Redesigning a nanobody against a YolD-like protein

The starting design is a nanobody of 113 residues, modelled against a YolD-like family protein from the Terrabacteria group. All structures and binding effects described here come from computation, and none has been measured in the laboratory.

Target sequence: MSRGMKKFLPFASLKEQALFLAEMQQQKKRVEKPTLSEDQCAEINRVLSEYTGETVLIYYYNRGFIKTHQAKIKKIDTLYKRLVFTDLTVSFTNLLHIEII

Starting nanobody: DVQLQASGGGSVQAGGSLRLSCVASQNLSGPPFLGWYRQVPGSQRERVALIHETDTIIAGSVEGRFTISRDNAKNSIYLQMNNLKPEDSAVYYCRAFYYRLYWGQGTQVTVSS

Predicted complex (target, then binder):
């Protein structure tokens, strides 16, 4: 049984793919970091203070984009002001919304 | 200030289908998180579906039956609800997150057995 070599894409094709991906990233619109109202901050504080191990959905700011994460909180770190998940850590200053799901 | 108008609710027999629509009043400068929540009296609103760009989250209770979709040109999202069950009866709300939460008025869905 002979093994075929992997065919490499032509160099122009790989360059076109990279340019396309770069162009798509430039078309994504960055947003300014939101400023939360007092009511928004109070709601976040309420959910965190009442947390008992449920899965949460969070919205957080990350380098020009608003992202989501679904997981159980591993640690609410009040000393360093951050939420710790297994594969993600989010500073309180970047936490925009949290809800139990 | 974003305003959301939900429509498409109604009464249907179990096993039937409905399609909800939600229209936002204005384009937002970035891609908002759009979604559907539902509420029965005496309960908290629960998330049914969320969409952001191409990423979707569907509640496990409706996975395989409900599909969320988006028409960016019309600032609209849709919820296709198939194989409806009596437990799907609720007021359905459209929600947007863009810097803050915006809620639409609800549309009633009633599924009779």
């Amino acid at each position: 049984m002979s093994r075929g070599m992997k065919k490499f894409l032509p160099f122009a094709s790989l360059k076109e793919q990279a340019l396309f991906l770069a162009e798509m990233q430039q078309q994504k619109k960055r947003v300014e970091k939101p400023t939360l109202s007092e009511d928004q901050c109070a709601e976040i504080n309420r959910v965190l203070s009442e947390y008992t191990g449920e899965t949460v959905l969070i919205y957080y700011y990350n380098r020009g984009f608003i992202k989501t994460h679904q997981a159980k909180i591993k640690k609410i770190d009040t000393l360093y002001k951050r939420l710790v998940f297994t594969d993600l850590t989010v500073s309180f200053t970047n936490l925009l919304h949290i809800e139990i799901i | 200030d974003v305003q959301l108008q939900a429509s498409g609710g109604g009464s249907v027999q179990a096993g039937g289908s409905l399609r909800l629509s939600c229209v936002a009043s204005q384009n937002l400068s970035g891609p908002p998180f759009l979604g559907w929540y539902r509420q029965v009296p005496g309960s908290q609103r629960e998330r049914v579906a969320l969409i952001h760009e191409t990423d979707t989250i569907i509640a496990g209770s409706v996975e395989g039956r409900f599909t969320i979709s988006r028409d960016n040109a019309k600032n609209s999202i849709y919820l296709q609800m198939n194989n409806l069950k009596p437990e799907d009866s609720a007021v359905y709300y459209c929600r947007a997150f863009y810097y803050r939460l915006y809620w639409g008025q609800g549309t009633q869905v009633t599924v009779s057995s």

Residues are numbered sequentially along each chain, not by an antibody scheme. The nanobody lies mainly against the target's strands, using its framework and all three binding loops (CDRs). In CDR1, F33 packs on target Y59, I66, K67 and T68, while I57 in CDR2 rests on target Q70. Framework Y37 hydrogen-bonds to target E99, and framework R47 bonds to target Q70 and packs on I101. In CDR3, R95 hydrogen-bonds to target Y59 and forms a salt bridge with E99, F97 covers target Y59, I66, L96 and H97, and Y99 reaches target V31, P34 and Q40. This design is the first lead, and every change is made to the current lead.

Round 1. The change is F to H at position 33, where the phenyl ring lies across target Y59, I66, K67 and T68. The binder with this change is predicted to outbind the starting design and becomes the current lead. H33 still packs on target Y59 and I66 and adds a hydrogen bond to the I66 backbone. An exposed strand backbone probably rewards a ring that can also supply a polar partner.

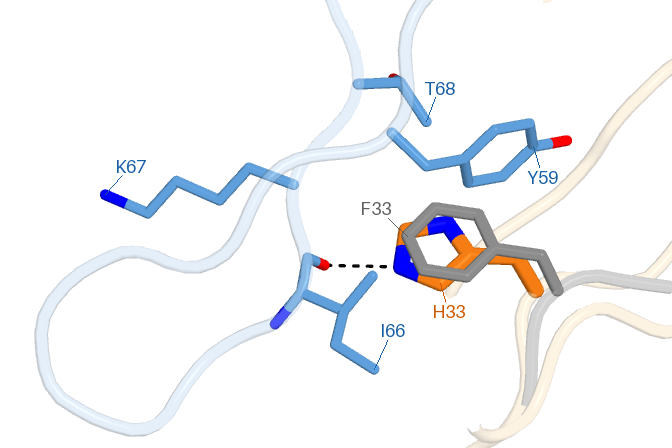
F to H at position 33 beside target Y59, I66, K67 and T68, with the old side chain gray, the new one orange and target residues blue. These views use one predicted model apiece and draw its polar contacts as dashes; some don't hold up in repeat predictions, and the text doesn't count them.

Round 2. The change is H to V at position 52 in CDR2, where histidine only grazes target I66. Introducing it sharply lowers predicted affinity, and the lead stands. The variant has no reliable modelled pose, and so faint a contact does not explain so large a loss.

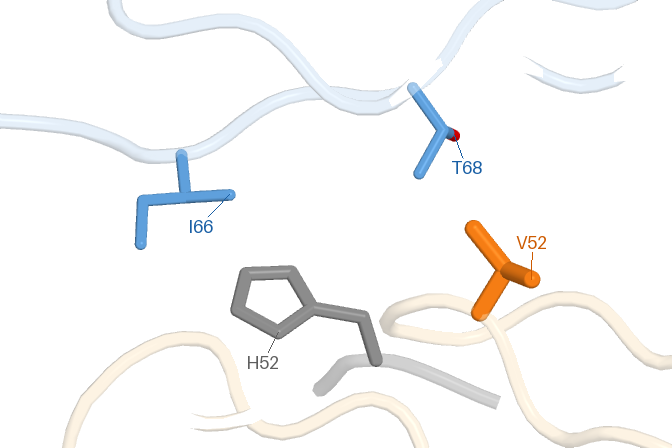
H to V at position 52, near target I66 and T68.

Round 3. CDR3 takes Y to H at position 99, R to K at 100 and L to F at 101. Y99 packs on target V31 and P34, R100 brushes target Q40, and L101 rests on target H97. Together these changes disfavor binding in the model and are dropped. H99 has a backbone hydrogen bond to target Q40 but lacks the tyrosine's packing, K100 stays marginal, and F101 reaches target Y59 as well as H97. The lost packing may matter, but no single change can be blamed.

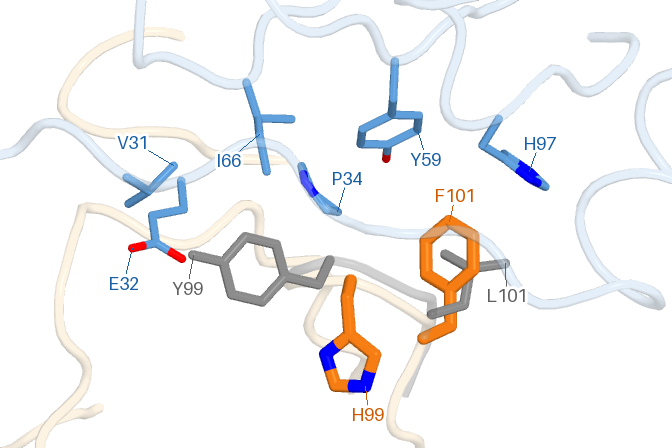
Y to H at position 99 and L to F at 101, with target V31, P34, Y59 and H97.

Round 4. The changes are H to T at position 33, E to D at 53 and Y to T at 99. H33 holds target Y59 and I66, E53 in CDR2 forms a salt bridge with target K29, and Y99 covers target V31 and P34. Predicted affinity afterwards stands below that of the current lead, which is kept. T33 packs only on target Y59, D53 finds no steady partner, and T99 keeps target P34 and bonds to Q40 through its backbone. Binder R47 gains a salt bridge with target E99 as Y37 loses its packing there. The shorter side chains may together give up too much reach.

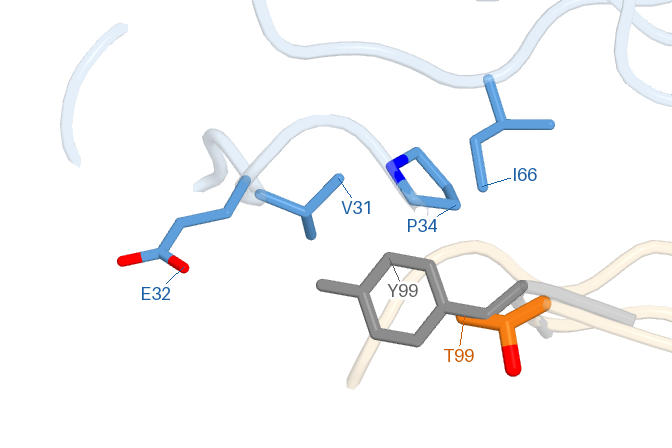
Y to T at position 99, with target V31, E32, P34 and I66.

Round 5. The changes are P to A at position 31, E to D at 53 and D to S at 55. P31 packs on target K29, E53 pairs with its charge, and D55 has no steady contact. The resulting binder is predicted to underperform the current lead by a wide margin and is set aside. No dependable pose emerges. Disturbing both of these contacts with the lysine at once is a plausible cause.

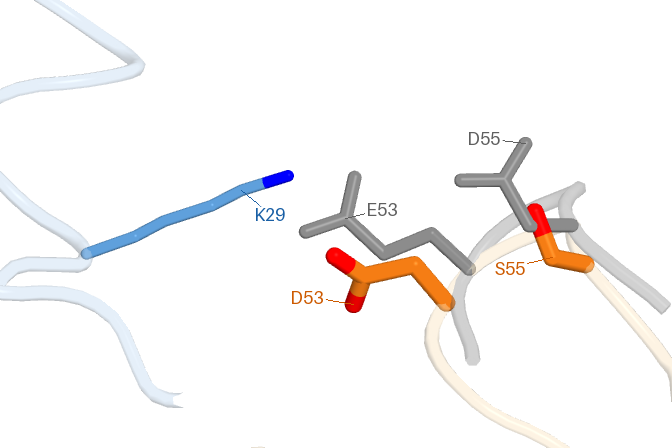
E to D at position 53 and D to S at 55, with target K29.

Round 6. The changes are G to A at position 30 and Y to T at 99. G30 skims target K29 and V31, and Y99 packs on target V31 and P34. Introducing the pair raises predicted affinity, and both are carried forward. A30 now packs on target K29 and T99 retains P34, although binder L50 leaves target L57. The added methyl at 30 may help, but the credit cannot be divided. Position 99 evidently can do without an aromatic ring.

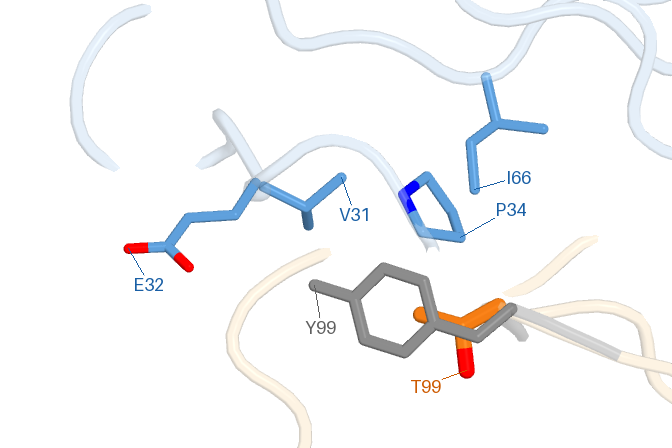
Y to T at position 99, alongside target V31, P34 and I66.

Round 7. The change is P to A at position 31, where proline packs on target K29. This change within CDR1 is computed to disfavor binding and is not kept. A31 makes no steady contact, though binder H33 gains packing on target T68. In this pose the proline ring probably offers the lysine's hydrocarbon stem a surface that alanine cannot.

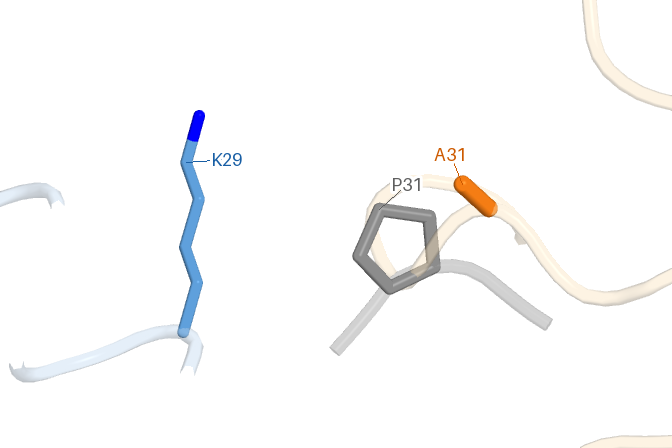
P to A at position 31, next to target K29.

Round 8. The changes are H to V at position 52 and E to D at 53. H52 has no steady contact here, and E53 bridges to target K29. Predicted affinity falls far below that of the current lead, and both are discarded. V52 packs on target T68, which D53 merely grazes, and the salt bridge is gone. Binder H33 also turns to T68, losing its packing and backbone bond at target I66. The cost thus seems to spread from CDR2 into CDR1.

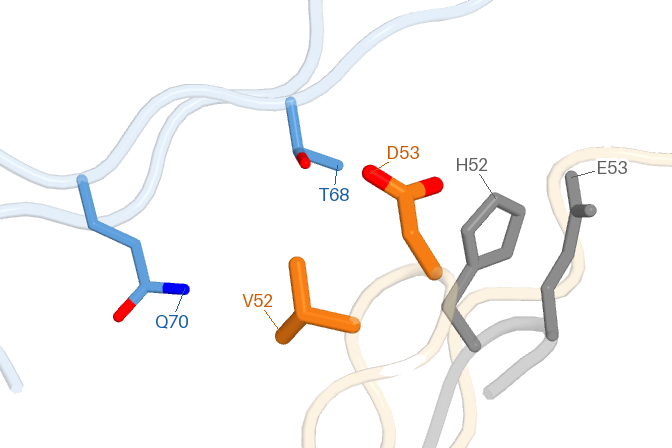
H to V at position 52 and E to D at 53 near target T68 and Q70, with the old binder laid onto the new pose.

Round 9. The changes are A to D at position 30, H to S at 33 and D to G at 55. A30 packs on target K29, H33 holds target Y59 and I66, and D55 has no steady partner. The binder with all three is predicted to outbind the current lead and replaces it. The pose shifts. S33 packs on and hydrogen-bonds to target Y59, binder P32 settles on Y59 and I66, and binder R47 bonds to the backbone of target I100. D30 and G55 make no steady contact, and E53 loses its bridge to target K29. The smaller serine may let CDR1 sit closer to the strands, though its effect is not isolated.

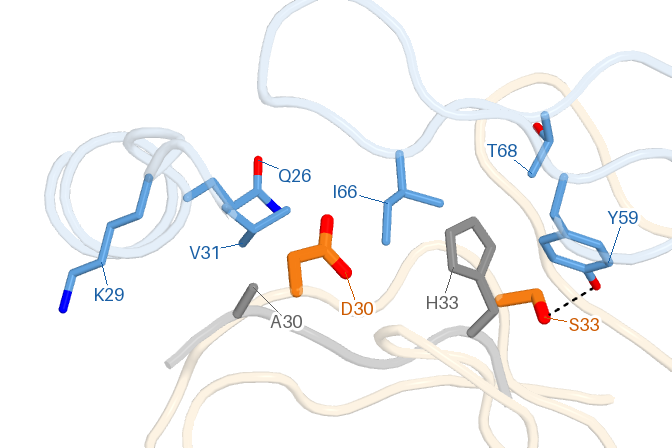
H to S at position 33 and A to D at 30, with target K29, Y59, I66 and T68.

Round 10. The changes are E to M at position 53 and I to V at 57. E53 now hydrogen-bonds to the backbone of target T68, and I57 packs on target Q70 and I101. Introducing them greatly lowers modelled affinity, so the lead is unchanged. M53 only brushes target L57 and T68, and V57 keeps just I101. The pose moves again: binder L50 meets target E99, but P32 loses its packing and S33 its bond to target Y59. Methionine cannot hydrogen-bond as a carboxylate does and valine has less reach, so either may unseat the loops.

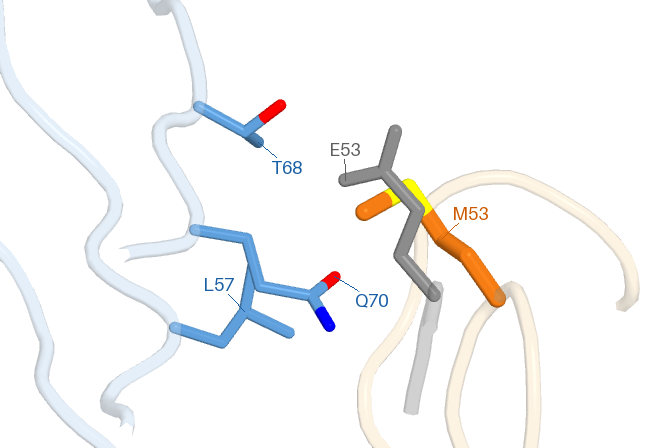
E to M at position 53 near target L57, T68 and Q70, with the old binder laid onto the new pose.

Round 11. The changes are P to A at position 32 and T to G at 54. P32 packs on target Y59 and I66, and T54 lightly touches target T68. Together they favor binding in the model and give a new lead. A32 packs only on target Y59, and G54 remains marginal at T68. These contacts do not explain the gain, though added backbone freedom may help the loops settle.

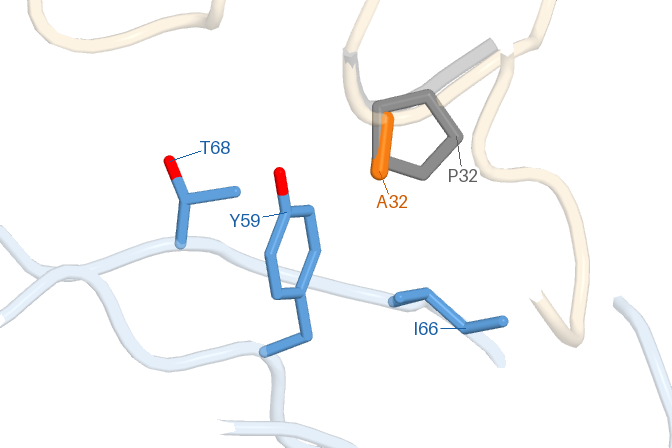
P to A at position 32, with target Y59, I66 and T68.

Round 12. The changes are P to A at position 31, H to V at 52 and E to D at 53. P31 now has no steady contact. H52 packs on target L57 and T68 and hydrogen-bonds to T68 and Q70, while E53 packs and forms a salt bridge with target K67 and bonds to the T68 backbone. Predicted affinity stands about level with that of the current lead, which is retained. A31 grazes target K28, V52 packs on target L57, and D53 trades the K67 contacts for further hydrogen bonding with T68. Changes that were costly earlier are tolerated here, probably because the shifted pose gives these positions different partners.

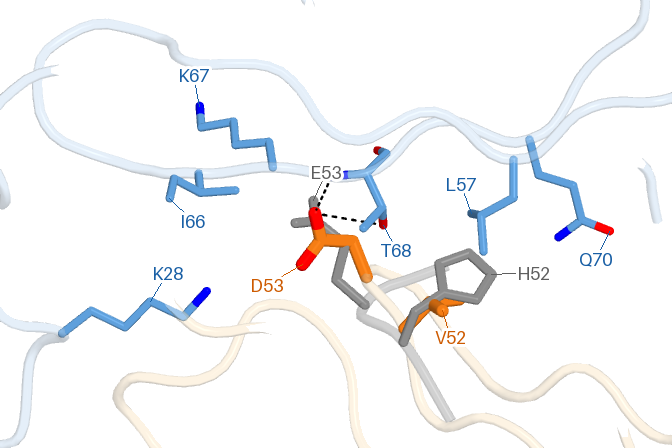
E to D at position 53 and H to V at 52, with target L57, K67, T68 and Q70.

Round 13. The changes are G to K at position 54, R to K at 95 and F to L at 97. G54 skims target T68, R95 links target Y59 and E99, and F97 covers target Y59, I66 and H97. This binder is predicted to fall far short of the current lead and is dropped. Its pose is too uncertain to read. Lysine lacks arginine's broad bonding group and leucine lacks a flat ring, but the new bulk at 54 could also be responsible.

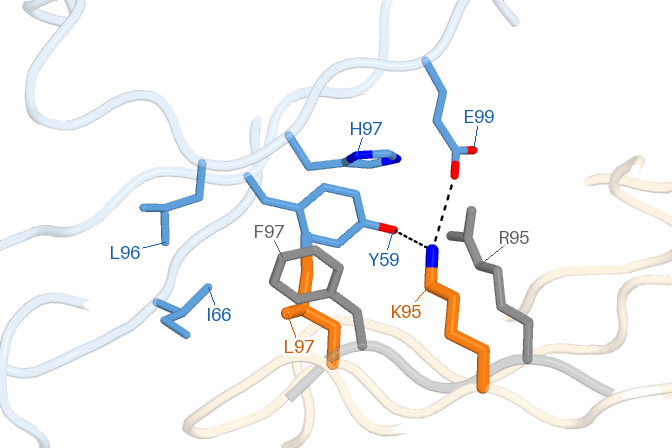
F to L at position 97 and R to K at 95, with target Y59, I66, H97 and E99.

Round 14. The change is H to D at position 52, where histidine engages target L57, T68 and Q70. Introducing it steeply lowers predicted affinity, and the lead stays. D52 contacts only target T68, and binder E53 loses its bridge to target K67, while R47 gains packing on target E99. Valine at 52 kept the packing on L57 and was tolerated in round 12, albeit with other changes. The likely trouble is therefore a negative charge beside that leucine and next to the binder's own E53.

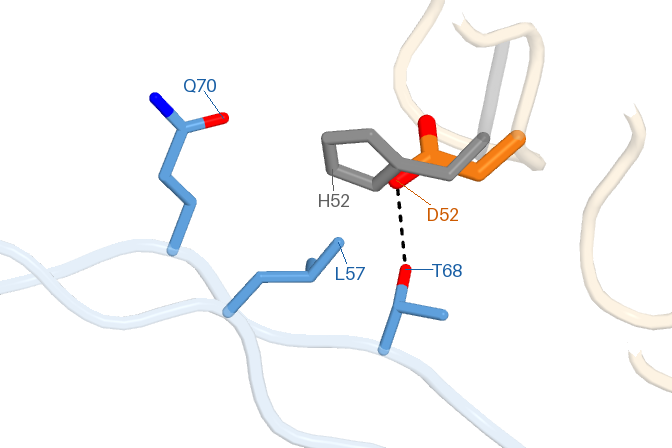
H to D at position 52, facing target L57, T68 and Q70.

Round 15. The changes are E to D at position 53, I to Y at 57 and R to S at 95. E53 holds target K67 and T68, I57 packs on target Q70 and I101, and R95 links target Y59 and E99. The combination strongly disfavors binding in the model and is not kept. D53 bonds to target T68, Y57 retains only I101, and S95 has no steady contact, though binder R47 packs on target E99. Since D53 was tolerated in round 12, suspicion falls on the other two changes, especially the loss of arginine.

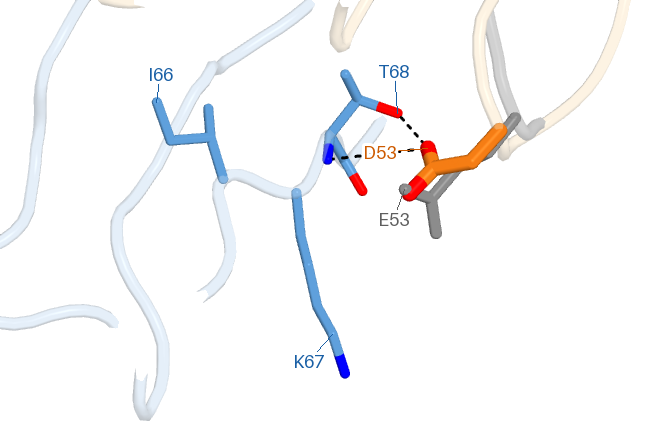
E to D at position 53, with target I66, K67 and T68.

Round 16. The changes are I to G at position 57 and R to P at 95, replacing the partners of target Q70 and I101 and of target Y59 and E99, respectively. Predicted affinity stands far below that of the current lead, which remains. No trustworthy pose is found. Glycine has no side chain to pack, and proline cannot form a salt bridge and may distort the backbone, so either could account for the loss.

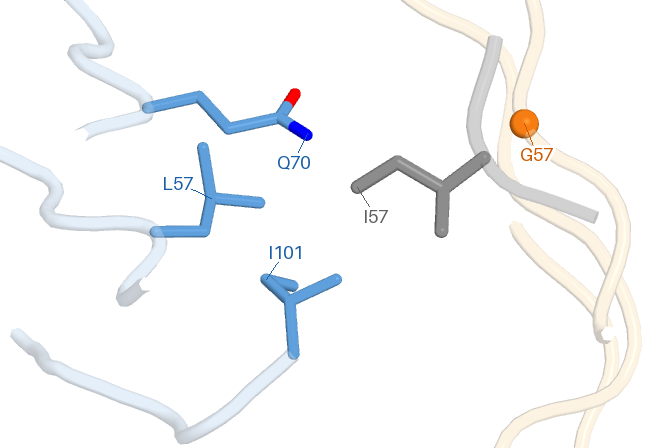
I to G at position 57 near target L57, Q70 and I101, with the variant laid onto the earlier design's pose.

Round 17. The changes are A to L at position 32 and F to Y at 97. A32 packs on target Y59, and F97 on target Y59, I66 and H97. The binder with both is predicted to underperform the current lead and is set aside. L32 reaches target I66 as well as Y59, while Y97 loses I66. In CDR2, H52 gives up packing on target T68, and E53 moves from target K67 onto T68. Extra bulk around Y59 may displace the neighboring loop.

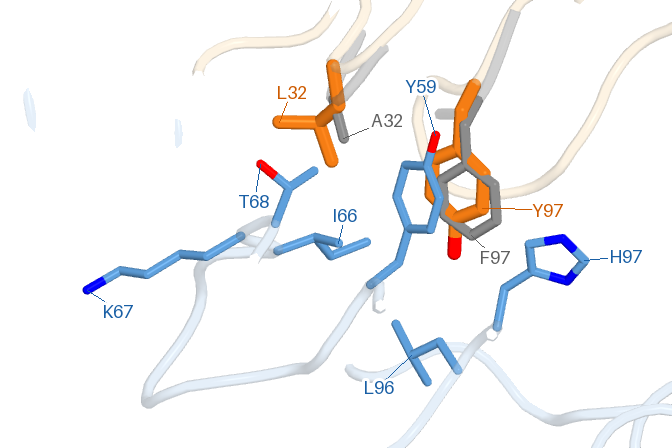
F to Y at position 97 and A to L at 32, with target Y59, I66, K67, T68 and H97.

The best design overall is the lead from round 11, which has a confidently modelled interface and is predicted to bind far better than the start. It differs by G to D at position 30, P to A at 32, F to S at 33, T to G at 54, D to G at 55 and Y to T at 99.

Final nanobody: DVQLQASGGGSVQAGGSLRLSCVASQNLSDPASLGWYRQVPGSQRERVALIHEGGTIIAGSVEGRFTISRDNAKNSIYLQMNNLKPEDSAVYYCRAFYTRLYWGQGTQVTVSS

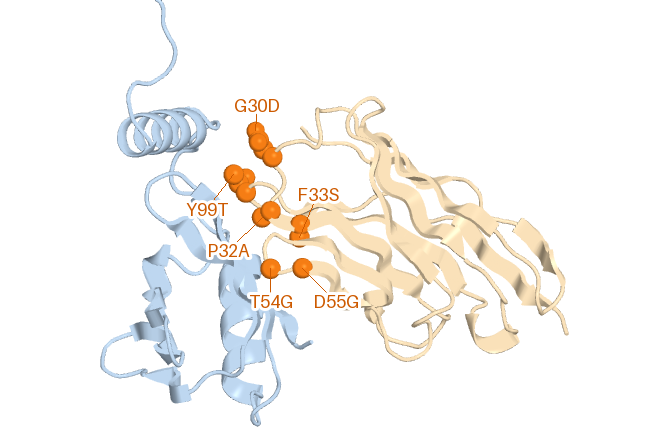
The whole final complex, with the target pale blue, the binder pale orange and side chains that differ from the start as orange spheres.

The predictions favor a binder centered on the target's strands. Target Y59 is met by small side chains at binder positions 32 and 33, with serine supplying a hydrogen bond, and by F97, whose ring also covers target I66 and H97. Binder R95 ties Y59 to target E99, supported by Y37, while R47 and the hydrophobic I57 hold the target's C-terminal end. Every variant altering 57, 95 or 97 fares worse in the models, although none tests one of these positions alone. At the edge, binder T99 suffices against target P34.

Around target L57, K67, T68 and Q70, the predictions favor an uncharged residue at binder position 52 that can pack on the leucine, followed by a carboxylate at 53 that bonds to the T68 backbone. Histidine and glutamate serve, and valine with aspartate does about as well in the final pose. The models argue against aspartate at 52 and, less directly, against a nonpolar residue at 53, loss of R95, and added bulk at 32 and 97 together. These preferences depend on the pose, so a change is worth judging again whenever the binder shifts.